# A minibinder against the DjlA N-terminal domain

The target was a co-chaperone DjlA N-terminal domain-containing protein from Cyanophyceae: MSDIRKLASSWTFNWFFGFNQIPTDEDCSIYMKSVLCCAKADGVISPEERDWAVGFCASWGVADWVIEELKTYEADEDLEEVIARSPQVSMAQRDLLLTAIRVCAADGEFHEDEKTKIKQMASIIGVKEEIVEQLEQLQKEEFALRQKRINLLYPENSPY

The starting binder had 82 residues: MLEELFAALDATGLSRIFKRAVRSLAERFFSEGDVAEILRSIREARERSGLSLDAAFWQAFFAVYSREKETNPALRESRRRR

Here is the predicted structure of the unmutated complex.
């Protein structure tokens, strides 16, 4: 890993997550596998959902092998077993649920069957339904704020 | 002694999944010396610094786990294969 890559990862994890250390590639892999298990549950992961998850993880500056795994990961493992591989990830239940909600909403809508899947996964990992509802509302607010920011900055035409 | 470590773990209010992770890692990768170090560090943190059991356990565990991640390639490899 280059010094520039370490700089970018350090900045990203501190700014977006409040972390003071870069998670290992192994922790990032375990985390994103957990996210994909939540988003899939007993259904499927759409190409848009997988692209969003893989793109988000890649933006952290993880090693290529993490990204290569995630492109083809079937997400058919037991959620508790995946999370338990890392004590750090096992502290991030609310975090990974929020990311799973973001993945489910990646194609533009967070459908009722996806909300049901997220509540089932939250119950498995010990996150109360009240918190899940707050995470869903937070995702809505994040998306709305992102759209407001883009529209304010580029009201007519985007430069890219 | 793993039994003593797990009794201390069970007494914490830490999450069920965190407790599962700790048990698996300690059983598979920690020496008796590692376990003794965690138990000693818990006692010291509670007696000298007044930490709660949860904070003391967390601090003591992560000190040893962080070292094991650096020095135990079997631990690192097991995390990647799953």
């Amino acid at each position: 890993m280059s010094d520039i890559r370490k700089l970018a990862s350090s900045w990203t994890f501190n700014w977006f997550f409040g972390f003071n250390q870069i998670p290992t590639d192994e922790d990032c892999s375990i985390y994103m596998k957990s996210v994909l298990c939540c988003a899939k549950a007993d259904g499927v992961i759409s190409p848009e959902e997988r692209d969003w998850a893989v793109g988000f993880c890649a933006s952290w500056g993880v090693a290529d092998w993490v990204i290569e795994e995630l492109k083809t990961y079937e997400a058919d493992e037991d959620l508790e077993e995946v999370i338990a591989r890392s004590p750090q990830v096992s502290m991030a239940q609310r975090d990974l649920l929020l990311t799973a909600i973001r993945v489910c909403a990646a194609d533009g809508e967070f459908h009722e069957d996806e909300k049901t899947k997220i509540k089932q996964m939250a119950s498995i990992i010990g996150v109360k339904e009240e918190i899940v509802e707050q995470l869903e509302q937070l995702q809505k607010e994040e998306f709305a704020l992102r759209q407001k920011r883009i529209n304010l900055l580029y009201p007519e035409n985007s430069p890219y | 002694m793993l039994e003593e470590l797990f009794a201390a773990l069970d007494a914490t209010g830490l999450s069920r999944i965190f407790k599962r992770a700790v048990r698996s890692l300690a059983e598979r990768f920690f020496s008796e010396g590692d376990v003794a170090e965690i138990l000693r560090s818990i006692r010291e943190a509670r007696e000298r610094s007044g930490l709660s059991l949860d904070a003391a356990f967390w601090q003591a565990f992560f000190a040893v786990y962080s070292r094991e991640k650096e020095t135990n390639p079997a631990l690192r490899e097991s995390r990647r294969r799953r």

The site centred on target residues Glu80 to Gln93. Binder helix 2 lay against Glu80, Ile83, Ala84 and Pro87, while helix 4 covered Pro87, Gln88 and Met91. Helix 5 reached the target's acidic Glu26 and Asp27, and the binder's tail ended by target Lys33 and Arg85.

All structures and binding outcomes here came from computation, with no experimental measurement behind them. Each variant was made from the running best and compared with it.

## The tail and helix 2

The swap R82S was predicted to be neutral. Binder Arg82 had rested against the like-charged target Arg85 and made backbone hydrogen bonds to it and to Lys33. Serine only grazed target Lys33 and Glu77, so relief from repulsion may have offset the lost contacts. The starting design stayed.

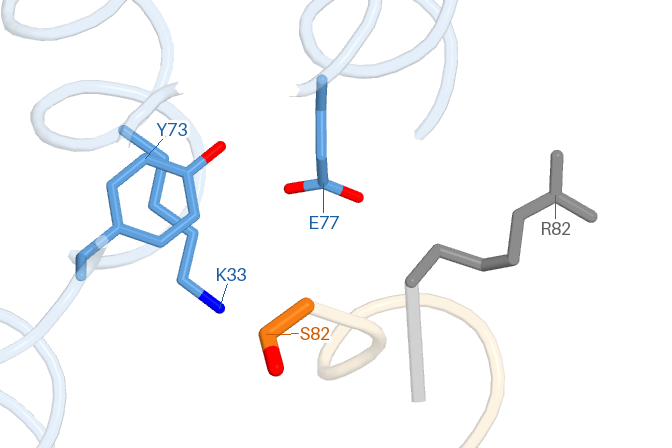
R82S near target Lys33, Tyr73 and Glu77, with the old binder laid onto the new pose, the old side chain gray, the new one orange and target residues blue. In every panel, a dashed line is a polar contact in that particular model; a bond that most other predictions lack is treated as absent in the text.

Together, I17S and F18V were predicted to bind worse. Binder Ile17 had nestled among target Glu80, Ile83, Ala84, Ser90 and Ile125, and Phe18 had lain on target Pro87. The variant could not be placed reliably. Loss of nonpolar surface was a plausible cause, though the effects of the two swaps could not be separated.

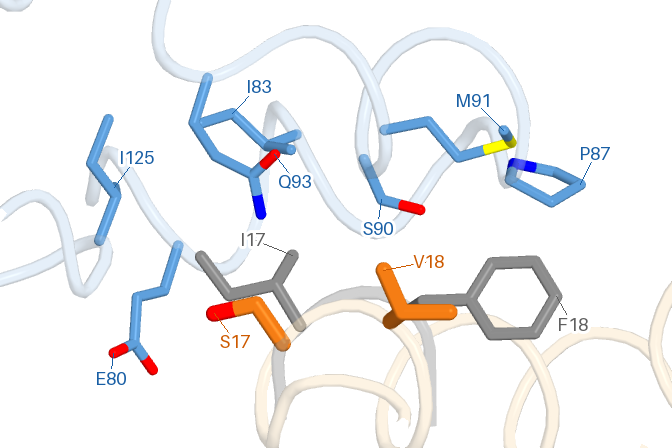
I17S and F18V laid onto the earlier design's pose, near target Ile83, Pro87, Met91 and Ile125.

R82Q was predicted to be tolerated, with no gain, and was not kept. Glutamine retained the backbone hydrogen bond to target Lys33 and the packing against Arg85. Removing the positive charge was apparently not enough to improve this design.

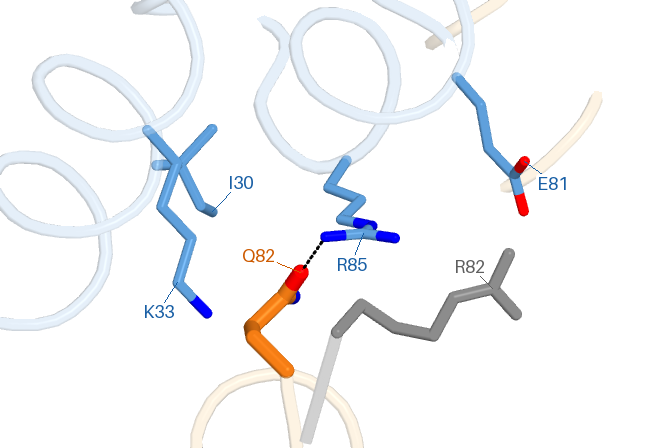
R82Q beside target Ile30, Lys33, Glu81 and Arg85.

## Around target Glu80 to Gln88

The pair L25T and S66D was predicted to be beneficial and became the running best. Binder Thr25 only brushed target Pro87, where leucine had packed. Asp66 formed a hydrogen bond to target Gln88, whereas serine had had no stable partner, and binder Tyr65 also settled against Gln88. Binder Ile17 meanwhile exchanged target Ala84 and Ile125 for Gln93. A carboxylate is a good acceptor for a glutamine amide, which may explain the gain, but neither swap was tried alone.

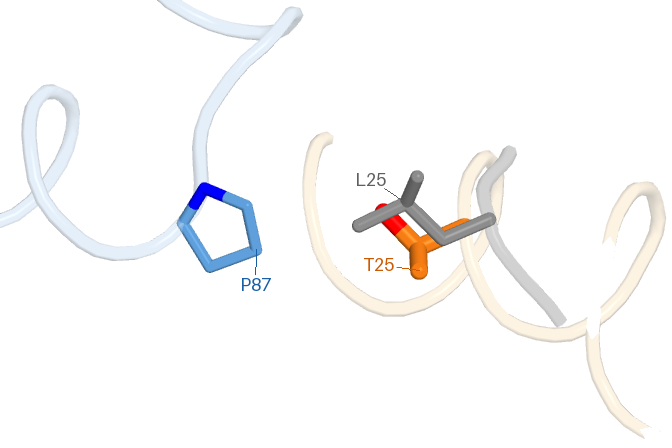
L25T next to target Pro87.

Combining R20M with Y65I was computed to be unfavorable. Binder Arg20 had formed a salt bridge with target Glu80 and lain along Glu81 and Ala84, while Tyr65 had covered target Pro87 and Gln88. No trustworthy pose emerged. Methionine cannot pair with an acid and isoleucine lacks a broad ring, so either loss could have contributed.

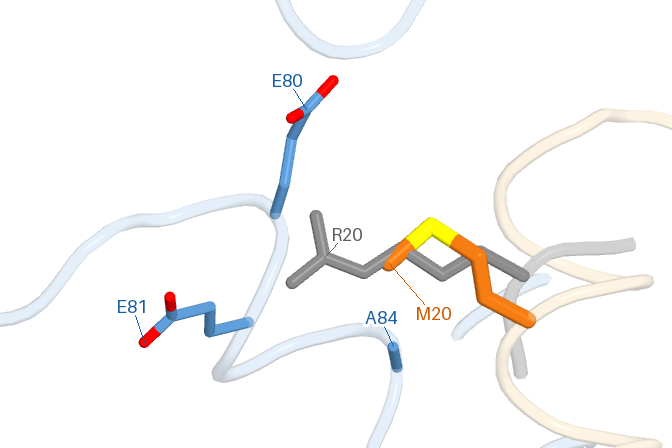
R20M beside target Glu80, Glu81 and Ala84.

## Helix 5 and the Met91 contact

R80F was predicted to be severely damaging. Binder Arg80 had leaned on target Glu26 and Trp65, and the variant's placement was too uncertain to assign new contacts. A flexible, positive side chain may suit an acid and a tryptophan better than a rigid, neutral ring does.

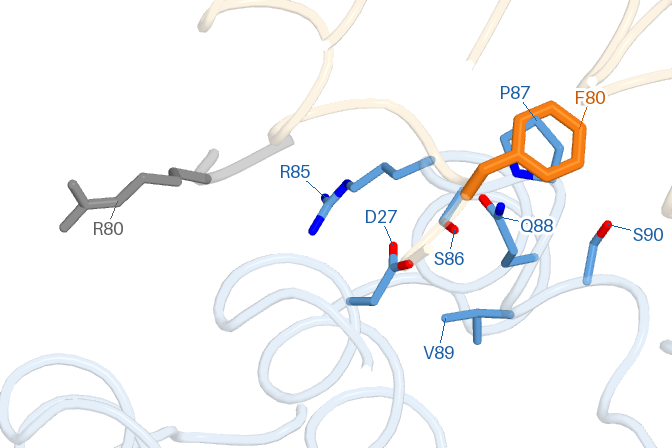
R80F laid onto the earlier design's pose, with target Asp27 and Arg85 to Ser90.

One position earlier, R79N was predicted to be neutral and was not carried forward. Binder Arg79 had made a hydrogen bond to target Thr24 and a salt bridge with Asp27. Asparagine lost both, but still touched Glu26 and added Ile30. Binder Lys69 took up a salt bridge with target Asp27, perhaps compensating. Farther away, binder Ser15 and Ile17 let go of target Gln93, and Ile17 regained target Ala84 and Ile125.

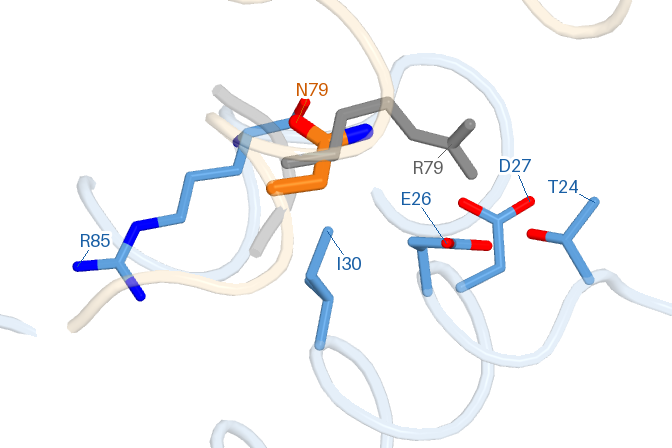
R79N among target Thr24, Glu26, Asp27 and Ile30.

W58Q was expected to help, and it joined the running best. Glutamine packed against target Met91, as tryptophan had. Binder Lys69 gained a salt bridge with target Asp27, and binder Ile17 traded target Gln93 for Ile125. The local contact did not explain the gain, although a slimmer, more polar side chain may have let the binder seat better.

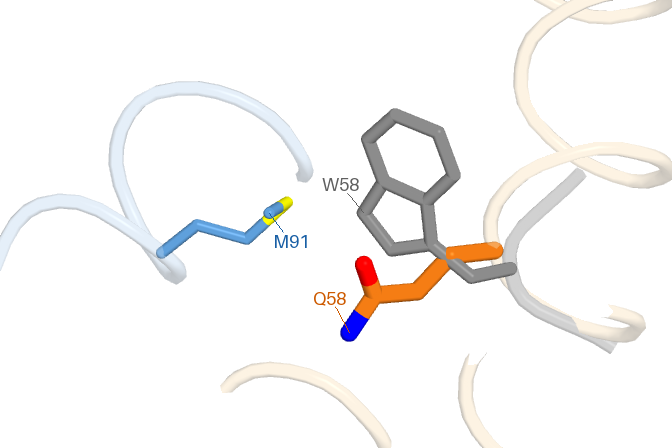
W58Q against target Met91.

## The faces of helices 2 and 5

A variant carrying R16K and R80M was predicted to bind worse. Binder Arg16 had formed a salt bridge with target Glu80 and a hydrogen bond to the backbone of Ile124. Lysine held neither, and binder Ile17 slipped off target Ile125. Met80 kept arginine's contact with target Trp65 and added Glu26. The contacts suggested that position 16 needed arginine's reach and multiple donors, but a cost at position 80 remained possible.

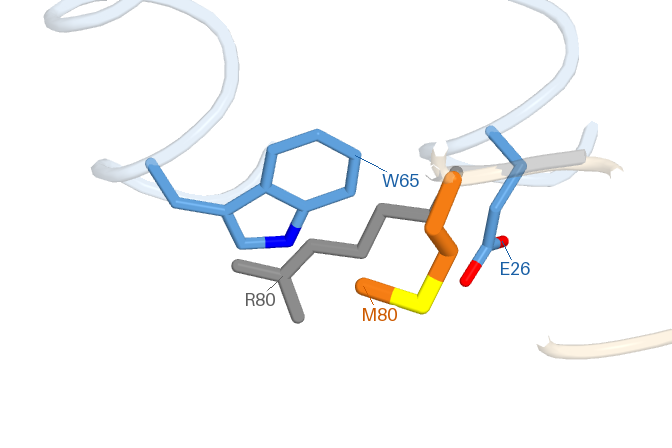
R80M beside target Glu26 and Trp65.

R16P with I17S was predicted to be deleterious. Proline lost the binder's links to target Glu80 and Ile124, and serine only skimmed target Ile83, Ser90 and Ile125, where isoleucine had fitted closely. This probably weakened both a polar anchor and the hydrophobic contact next to it, in unknown proportions.

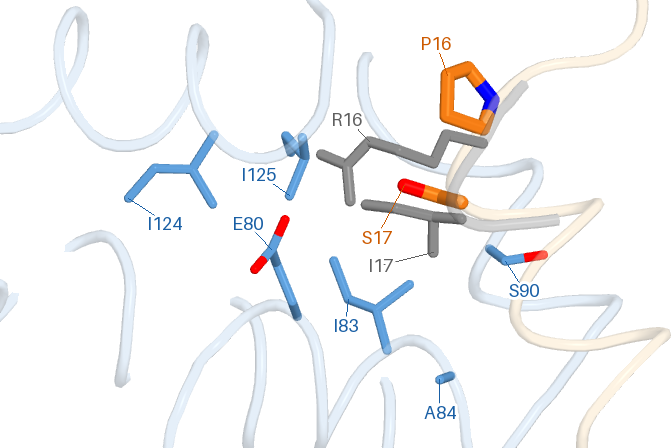
R16P and I17S near target Glu80, Ile83, Ile124 and Ile125.

A21Y was expected to hurt. Tyrosine kept alanine's contacts with target Ala84 and Pro87 and added Ser86, while binder Ser15 gained a hydrogen bond to the backbone of target Ser90. However, binder Arg20 came away from target Ala84, and binder Tyr65 and Asp66 both lost target Gln88. The large ring seemed to act as a wedge, gaining contact at its neighbours' expense.

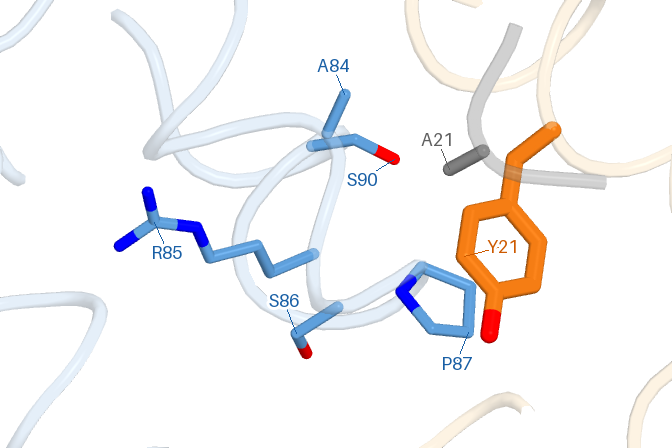
A21Y against target Ala84, Ser86 and Pro87.

With R79L and R82Q, the design was predicted to bind far better, and both swaps were kept. Binder Leu79 gave up arginine's bonds to target Thr24 and Asp27 and packed against Glu26, Ile30 and Ser86. Gln82 replaced a like-charge encounter with target Arg85 by a hydrogen bond, and its backbone bonded to Lys33 and Arg85. Binder Lys69 also gained hydrogen bonds to target Thr24 and Gln88.

Leucine plausibly filled a nonpolar patch while lysine served the polar groups nearby. R82Q alone had been neutral in an earlier background, which pointed to Leu79 or the combination, but R79L was never isolated.

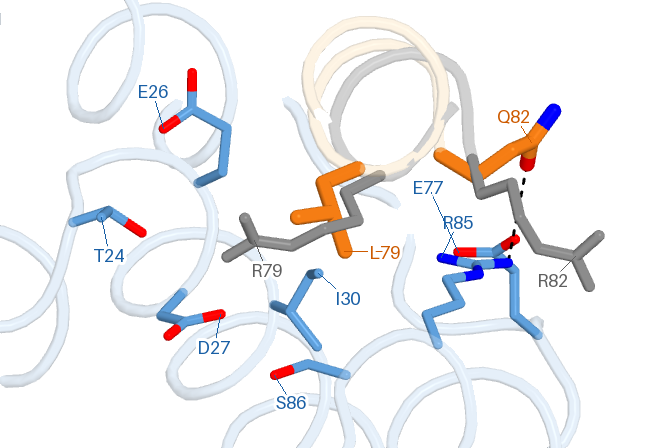
R79L and R82Q among target Glu26, Ile30, Arg85 and Ser86.

A21L was computed to be strongly unfavorable. Binder Ala21 had sat against target Ala84 and Pro87, and the leucine variant had no dependable docking position. Taken with the tyrosine result, this suggested room for little more than a methyl group.

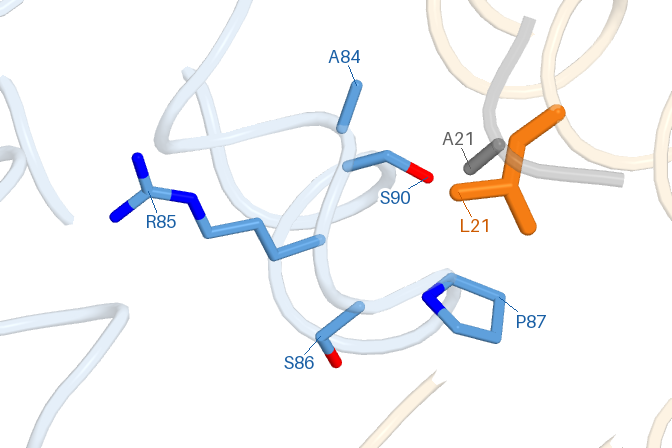
A21L near target Ala84, Ser86 and Pro87.

L79V was predicted to be highly deleterious. Valine touched target Glu26 but no longer reached Ile30 or Ser86. Binder Lys69 lost its hydrogen bond to target Thr24, and binder Arg76 lost a salt bridge with target Glu26. Hydrophobicity alone seemed insufficient, since valine is shorter than leucine and less suited to a helix.

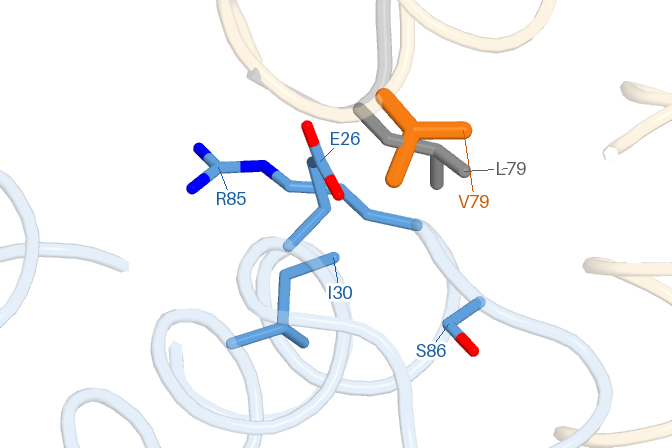
L79V beside target Glu26, Ile30 and Ser86.

## Helix 4 over Pro87

Pairing F62L with K69A was expected to hurt greatly. Binder Phe62 had spanned target Pro87, Gln88 and Met91, whereas leucine reached only Met91. Alanine removed the bonds from binder Lys69 to target Thr24, Asp27 and Gln88. In helix 5, Arg76 lost target Glu26 and Leu79 lost target Ser86. The damage could have come from the missing ring, the missing polar network or both.

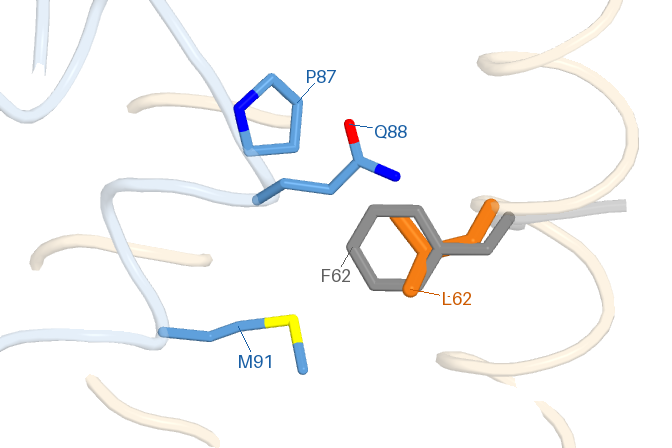
F62L facing target Pro87, Gln88 and Met91.

The swaps Q58K and F62I were together predicted to be damaging. Binder Lys58 still packed against target Met91, and Ile62 kept target Gln88 and Met91 but lost Pro87. Binder Lys69, Arg76 and Leu79 lost their respective interactions with target Thr24 (the hydrogen bond), Glu26 and Ser86. Both replacements of Phe62 thus lost Pro87, consistent with an aromatic face suiting proline, although each came with another swap.

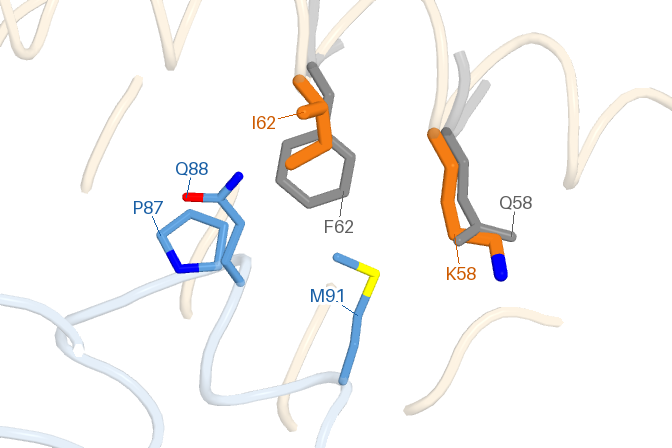
Q58K and F62I facing target Pro87, Gln88 and Met91.

## The whole interface

The best design overall carried L25T, W58Q, S66D, R79L and R82Q. It was predicted to bind far better than the start, with a confidently modelled interface.

Its sequence was: MLEELFAALDATGLSRIFKRAVRSTAERFFSEGDVAEILRSIREARERSGLSLDAAFQQAFFAVYDREKETNPALRESLRRQ

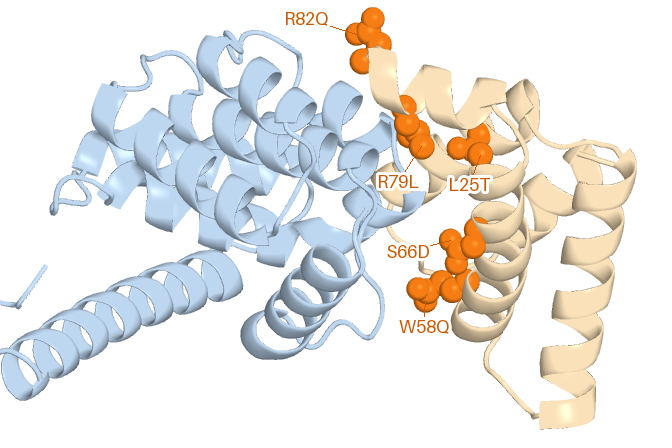
The final complex, with the target pale blue, the binder pale orange and side chains that differ from the start as orange spheres.

On binder helix 2, the predictions favored arginines at 16 and 20 for target Glu80, a hydrophobic isoleucine at 17 against target Ile83 and Ile125, and a small alanine at 21. On helix 4, they favored aromatic rings at 62 and 65 over target Pro87, and glutamine over tryptophan at 58. Binder Asp66 and Lys69 supplied partners for target Gln88, with the lysine also reaching Thr24 and Asp27. Near the tail, the preferred pairing was leucine at 79 for target Ile30 and Ser86 with glutamine at 82 for target Arg85, while binder Arg80 stayed on target Trp65.

Many of these preferences rested on paired swaps, including the cautions against serine at 17 and aliphatic residues at 62. Single swaps gave the clearest predictions of what to avoid in the binder: bulk at 21, phenylalanine at 80 and valine in place of leucine at 79.